Biochemist: The surface in question lies on the copper chaperone PCu(A)C from Acetobacter. It is largely a face of beta strands, where greasy side chains sit among threonines and histidines, and loops border it. A nanobody covers it. Structures and outcomes alike are computed here, and no assay has tested them. Numbering runs sequentially along each chain.

Target sequence: MKLHAHLGILPALFAGLLVHTPAHAEDRDPGKSIPGQENAQKDIEITNVSMQLVRPAGHVYALYFTLTNKGENAHLVTNVSSASCRTLVGHHSDQESTSGTLSLFTHLSLPANTTLVFPHGGYHLLCLDPDPALKAGQNVTFTFSFLGGSSKDVTVAVDPGKATE

Starting nanobody, the first template: QVQLVESGGGLVQAGGSLRLSCAASGFTISNYLPRWYRQAPGKEREWVAAILPGGDDTYYADSVKGRFTISRDNAKNTVYLQMNSLKPEDTAVYYCNVQRLRFSPSKEEYWGQGTQVTVSA

Co-folded model of the target and the binder:
Amino acid sequence: MKLHAHLGILPALFAGLLVHTPAHAEDRDPGKSIPGQENAQKDIEITNVSMQLVRPAGHVYALYFTLTNKGENAHLVTNVSSASCRTLVGHHSDQESTSGTLSLFTHLSLPANTTLVFPHGGYHLLCLDPDPALKAGQNVTFTFSFLGGSSKDVTVAVDPGKATE
Amino acid sequence: QVQLVESGGGLVQAGGSLRLSCAASGFTISNYLPRWYRQAPGKEREWVAAILPGGDDTYYADSVKGRFTISRDNAKNTVYLQMNSLKPEDTAVYYCNVQRLRFSPSKEEYWGQGTQVTVSA
């Protein structure tokens, strides 16, 4: 498996043009096979979506939702984005917001046939530095992107009430 | 300002190997999710491999697992795809892609220009 080569180390590599190598080492990274990645948008349902102003002085909103993987293949959510939120971060209601805890997770693993709930009072996303014009009742669209390159949109109206995280 | 440049594609006989490189400039790959995709003639682009930032966990499509290895060298700001035991069905244009994982207001994602891999029977 010792299949290592880099640009720039090249006389011997010229000789290794096609023939190399077989193979050695150990220890290939075994990696994970994740079939069905082209179907993530069909397998993943996004429900119970709500968006609320949770820190009025800082103009910070929280996004709550439920993810259900109805498929037989695992998926990863690799990004969530919205034109109305200049920054989105994973957060937990019990945590203080510090630089070390403000972004608690950067991707989400969704095993087959699994539901993950992002409820009020638990893990959720914070919308920081939102569009200054954002207000209660306005629709906001969030795009959930998956490892294989597909995506799924949800649209939610900003809840007119205030809530604790 | 951001640029991804792939190299290492070419013609190879079945059973052979190639190593693709993707050099990044204008940003550091350590904060991004590198991925490889490929697009065969007449087919949609499909995901091939990914490597997570930080922990180096790797993920592969079933069609390539055990034959292809994604890796990166953060000091050289470069992502690699080692392709072994190549088959004619691996023939495609291979694209390097990076995406920021720290959820962002727009999907911050960059693509290379692609490099052709042709595997003859």

How does this nanobody sit on the target?

Structural biologist: In the model, CDR3 covers the strands. Binder Phe103 lies among target Val80, Leu88, Phe105 and Leu125, binder Leu101 rests on Thr78 and His107, and binder Pro105 meets Arg86. On the loop side, binder Tyr59 touches Lys32, Ile34 and Leu147, while binder Trp47 covers Gln37, Leu147 and Gly148.

Biochemist: Take CDR2 first. What does p.Thr58Asn do?

Structural biologist: The modelled interface improves, so Asn58 joins the template. The residue's own contact is unchanged: a backbone-to-backbone hydrogen bond with target Lys32, before and after. The pose shifts, though, and the side chain of binder Gln99 gains a hydrogen bond to the backbone of Thr78. That polar contact may contribute, but the contacts don't show what the asparagine side chain itself adds.

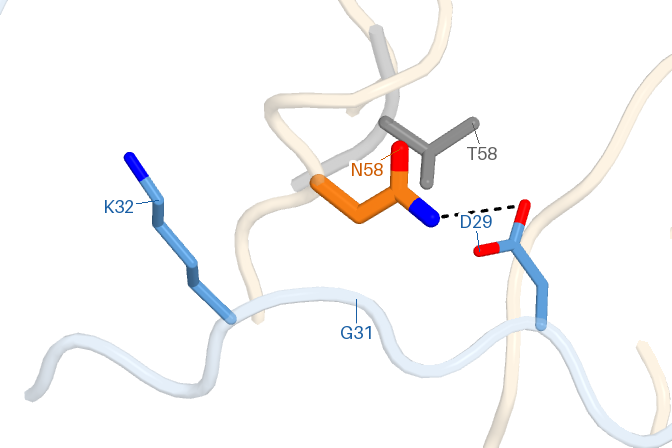
Close-up of p.Thr58Asn, with the old side chain in gray, the new one in orange and target residues Asp29, Gly31 and Lys32 in blue. Throughout, dashed lines are the polar contacts of just the one model drawn; only those that persist from model to model count as bonds in the text.

Biochemist: And in CDR3, p.Leu101Ser + p.Pro105Lys?

Structural biologist: This pair is predicted to destabilize the complex severely, and the template stands. Leu101 had covered target Thr78 and His107, and Pro105 had rested on Arg86. With both replaced, the model finds no dependable placement for the binder. Serine offers less greasy surface, and lysine brings a positive charge towards an arginine; either could hurt, and the pair can't say which matters more.

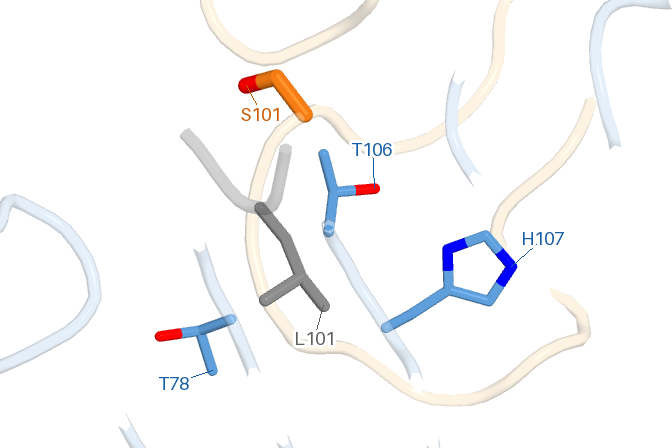
Close-up of p.Leu101Ser, with target residues Thr78, Thr106 and His107.

Biochemist: What about p.Phe103Asn + p.Ser104His, also in CDR3?

Structural biologist: The modelled interface deteriorates drastically, so neither change is kept. Phe103 is the template's most heavily engaged residue, set against target Val80, Leu88, Val89, Phe105 and Leu125, among others. Ser104 makes only light contact nearby. The variant has no trustworthy pose. A small polar asparagine probably suits such greasy surroundings poorly, though histidine's share remains unknown.

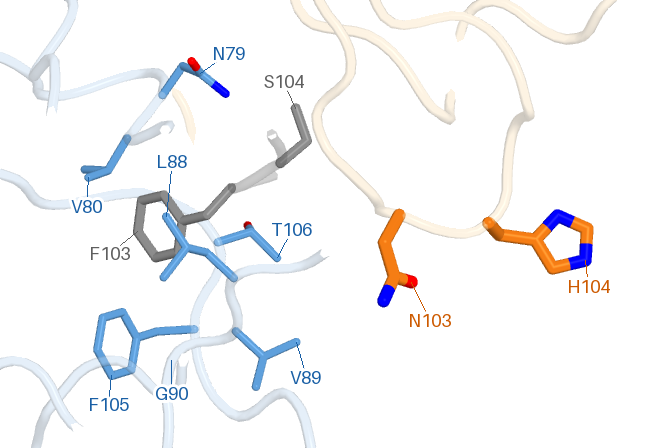
Close-up of p.Phe103Asn + p.Ser104His, laid onto the earlier design's pose, with target residues including Val80, Leu88, Val89 and Phe105.

Biochemist: Gln99 sits at the start of that loop. What does p.Gln99Arg do?

Structural biologist: It is predicted to destabilize the complex strongly, and Gln99 stays. In the template, the glutamine side chain hydrogen-bonds with target Thr78, including its backbone. With arginine, the model no longer commits to a binding pose. Arginine is bulkier and charged, which may not fit where a neutral side chain was bonding.

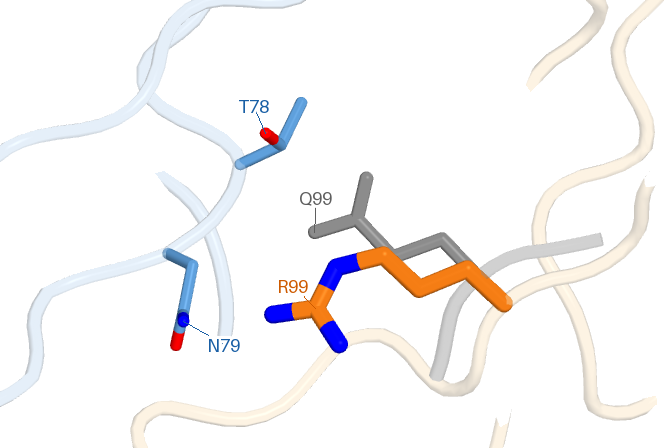
Close-up of p.Gln99Arg, with target residues Thr78 and Asn79.

Biochemist: Back in CDR2, what is the effect of p.Gly55Pro?

Structural biologist: A steep deterioration of the modelled interface; the template keeps Gly55. The glycine has no lasting contact with the target, so no lost contact explains the result. Proline is much more rigid than glycine, and it may disturb the loop's shape. The variant's placement is too uncertain to check that.

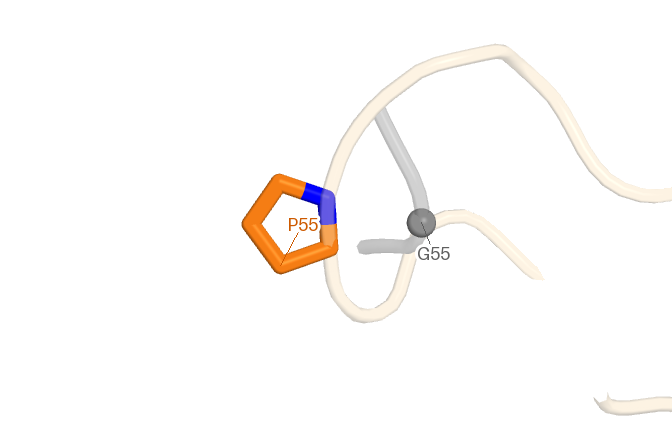
Close-up of p.Gly55Pro, laid onto the earlier design's pose, with no target residue near enough to be drawn.

Biochemist: Then consider p.Asn58Leu + p.Phe103Tyr, one change in CDR2 and one in CDR3.

Structural biologist: The complex is predicted to be far less stable, and the template is unchanged. Asn58 had its backbone pairing with target Lys32, and Phe103 its greasy surroundings. Neither can be followed into the variant, whose pose is unreliable. Tyrosine would bring a polar hydroxyl among nonpolar side chains, a possible cost, but leucine at 58 could equally be responsible.

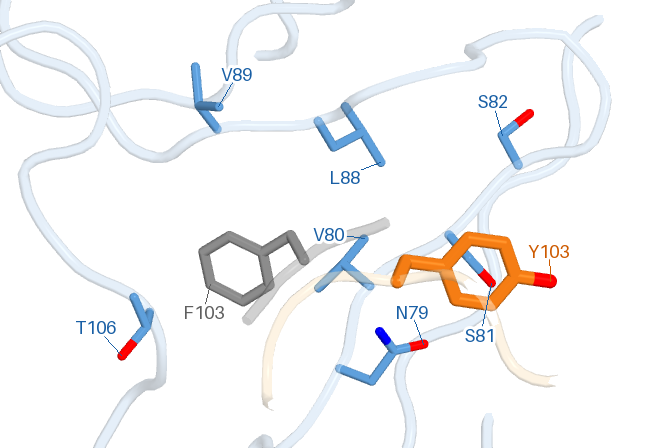
Close-up of p.Phe103Tyr, laid onto the earlier design's pose, with target residues including Val80, Leu88, Val89 and Thr106.

Biochemist: In CDR1, what happens with p.Arg35Lys?

Structural biologist: The modelled interface improves, and Lys35 enters the template beside Asn58. Arginine's side chain had hydrogen-bonded to the backbone of target Leu147; lysine keeps the positive charge but only grazes that residue. The binder resettles. Tyr59 now also covers target Gln37 and Leu76, and Asn58 pairs through its backbone with Ile34. In exchange, Leu33 loses its packing against Thr78, Tyr60 its contact with Gly31, and Lys65 its contact with Ser33. The gains around Tyr59 perhaps outweigh these losses.

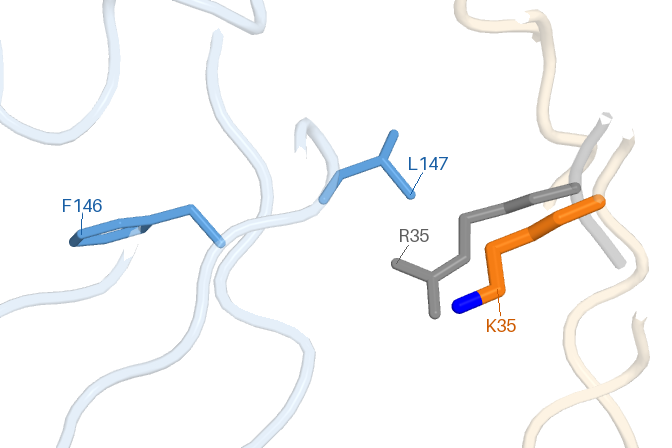
Close-up of p.Arg35Lys, with target residues Phe146 and Leu147.

Biochemist: With the pose shifted, what does p.Gln99Arg do on this template?

Structural biologist: It again weakens the predicted complex greatly, so Gln99 remains. This time the glutamine touches target Thr78 only lightly, so there is little contact to lose. Even so, arginine leaves the model without a convincing pose. Its size and charge may be the obstacle, more than any missing hydrogen bond.

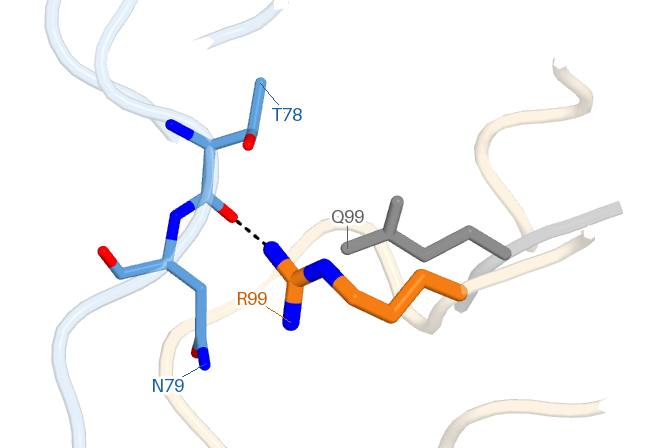
Close-up of p.Gln99Arg, with target residues Thr78 and Asn79.

Biochemist: And p.Tyr59Phe, which removes just a hydroxyl?

Structural biologist: The modelled interface deteriorates markedly, and Tyr59 is retained. Phenylalanine still covers target Ile34, Gln37 and Leu147 but lets go of Leu76. Nearby, Asn58 and Tyr60 both lose their backbone pairing with Ile34, while Lys65 regains Ser33. The polar hydroxyl may help hold this edge in place, although no hydrogen bond from it appears in the template.

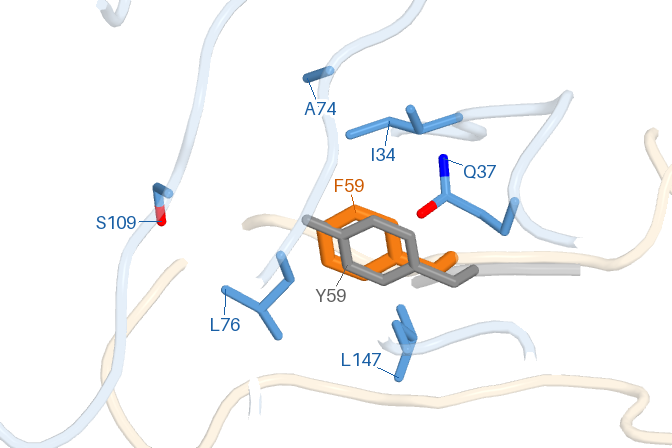
Close-up of p.Tyr59Phe, with target residues including Ile34, Gln37, Leu76 and Leu147.

Biochemist: Position 101 can be looked at alone. What does p.Leu101Arg do?

Structural biologist: It is predicted to destabilize the complex heavily, and Leu101 stays. The leucine lies against target Thr78 and His107; with arginine, no pose can be relied on. A charged side chain probably makes a poor substitute for a greasy one here. This result is about arginine, so it doesn't settle how serine would behave by itself.

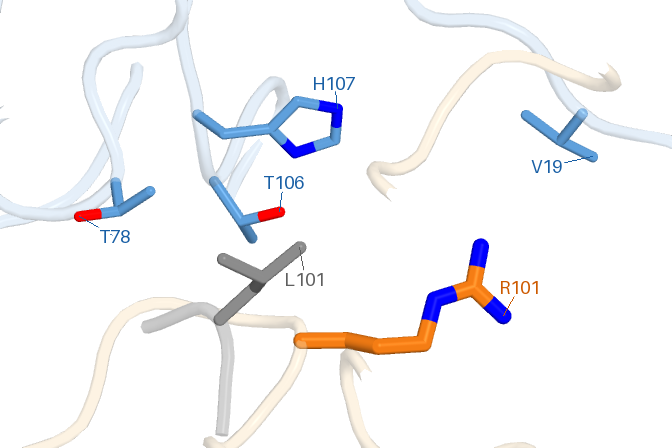
Close-up of p.Leu101Arg, laid onto the earlier design's pose, with target residues Val19, Thr78, Thr106 and His107.

Biochemist: What if position 58 goes back to its original residue, p.Asn58Thr?

Structural biologist: The modelled interface deteriorates, plainly but less severely than with the arginine at 101. The template keeps Asn58. After a shift in pose, Thr58 has no lasting contact with the target, and the backbone pairings of residues 58 and 60 with target Ile34 are gone. Losing those hydrogen bonds is a plausible reason.

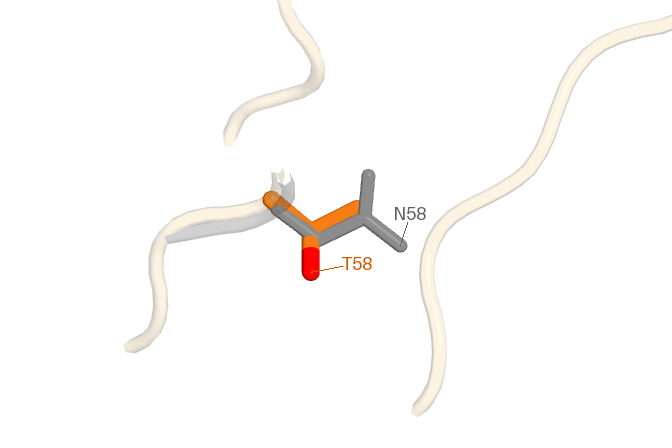
Close-up of p.Asn58Thr, with the old binder laid onto the new pose and no target residue near enough to be drawn.

Biochemist: In CDR1, how does p.Leu33Asn fare?

Structural biologist: Much worse than the template, which keeps Leu33: the complex is predicted to be strongly destabilized. The leucine only brushes target Leu76, Thr78 and Leu147, yet with asparagine the binder has no well-defined position. A polar side chain beside two leucines is likely unfavorable, though such light contacts hardly account for so large an effect.

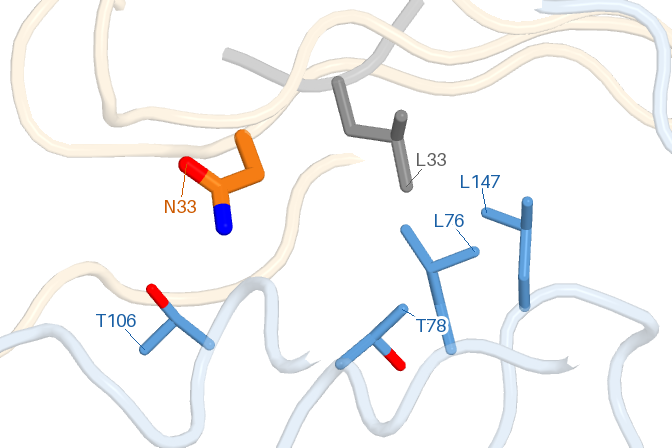
Close-up of p.Leu33Asn, with target residues Leu76, Thr78, Thr106 and Leu147.

Biochemist: Now p.Asn58Thr + p.Arg100Leu, joining CDR2 and CDR3?

Structural biologist: This pair is predicted to stabilize the complex, so Thr58 and Leu100 enter the template alongside Lys35. Thr58 alone weakens the same template, so the benefit depends on Leu100 being present. The contacts don't explain why: residue 100 has no steady target contact as arginine or as leucine. The pose shifts, and binder Trp47 gains target Gly36. Tyr59 leaves Gln37, Asp62 loses a side-chain hydrogen bond to the backbone of Gly36, and Lys65 leaves Pro35.

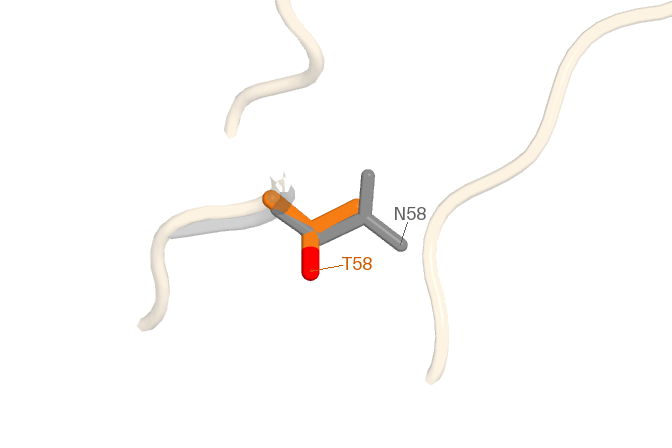
Close-up of p.Asn58Thr, with the old binder laid onto the new pose and no target residue near enough to be drawn.

Biochemist: On that template, what does p.Gln99Arg + p.Pro105Ser do?

Structural biologist: The modelled interface deteriorates severely, and both original residues stay. Here the new contacts are visible. Arg99 lies on target Asn79, and Ser105 hydrogen-bonds with Arg86 through both its backbone and its side chain. Phe103 gains a backbone pairing with Leu88 but leaves Val89, and Trp47 leaves Gly36. Added hydrogen bonds evidently don't guarantee a better prediction. Arg99 is unfavorable by itself on earlier templates, so it may dominate, and serine's own effect stays open.

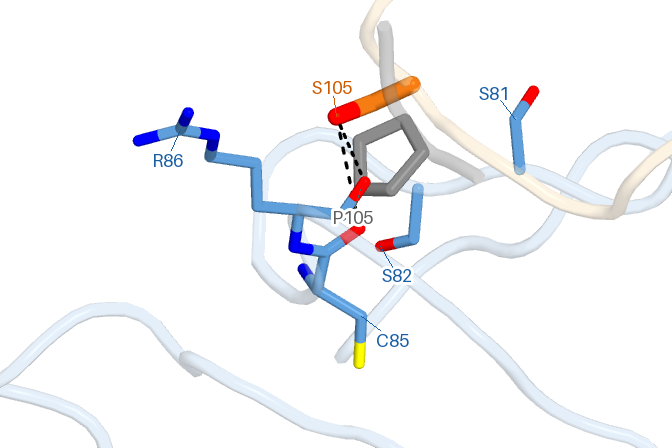
Close-up of p.Pro105Ser, with the old binder laid onto the new pose and target residues Ser81, Ser82, Cys85 and Arg86.

Biochemist: And p.Arg102Gly, in the same loop?

Structural biologist: The complex is predicted to be much less stable, so Arg102 is kept. Both residues make the same light contacts with target Asn79 and Thr106. Gln99 even gains a hydrogen bond to Thr78, while Trp47 loses Gly36. These contacts don't explain the size of the drop; glycine's flexibility may loosen CDR3.

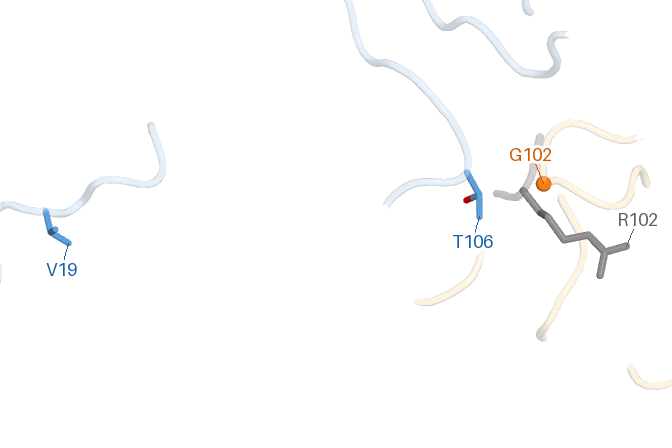
Close-up of p.Arg102Gly, with target residues Val19 and Thr106.

Biochemist: Which design stands as the overall best, then?

Structural biologist: The one carrying Lys35 and Leu100, with Thr58 as at the start. Its modelled interface is far better than the starting one, and its pose is confident.

Best design: QVQLVESGGGLVQAGGSLRLSCAASGFTISNYLPKWYRQAPGKEREWVAAILPGGDDTYYADSVKGRFTISRDNAKNTVYLQMNSLKPEDTAVYYCNVQLLRFSPSKEEYWGQGTQVTVSA

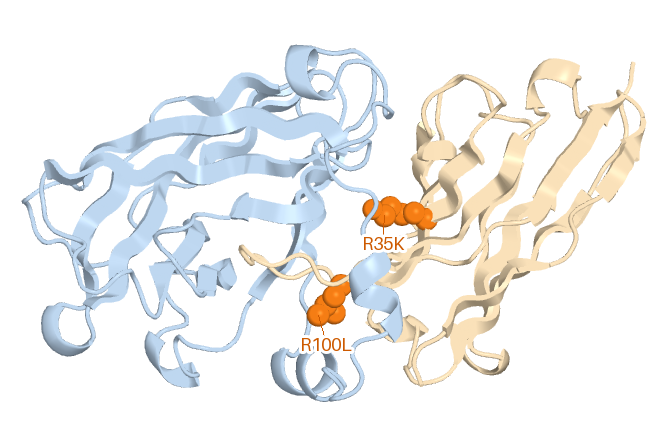
The whole final complex, with the target in pale blue, the binder in pale orange and the side chains that differ from the start as orange spheres.

Biochemist: So what does this target want from a binder?

Structural biologist: The predictions favor a greasy CDR3 centre. Position 103 carries the most contact, and phenylalanine suits the nonpolar surroundings of target Val80, Leu88, Phe105 and Leu125; asparagine and tyrosine do worse there, though each came with a second change. Position 101 favors leucine against Thr78 and His107, and arginine is best avoided. At 105, proline against Arg86 is the safe choice, since lysine and serine were seen only in pairs.

Biochemist: And around that centre?

Structural biologist: Keep a neutral glutamine at 99, because arginine is unfavorable on every template tried. Tyrosine at 59 is preferred to phenylalanine beside Leu76 and Leu147, leucine at 33 to asparagine, and lysine at 35 to arginine. Position 58 depends on its partners: asparagine is better in some settings, while threonine works with Leu100. Gly55 and Arg102 are worth keeping too, even though their contacts don't show why. One idea remains untested: binder Asp62 and Glu109 lie near target Glu38 and Asp29, like charges that a neutral or positive side chain might relieve.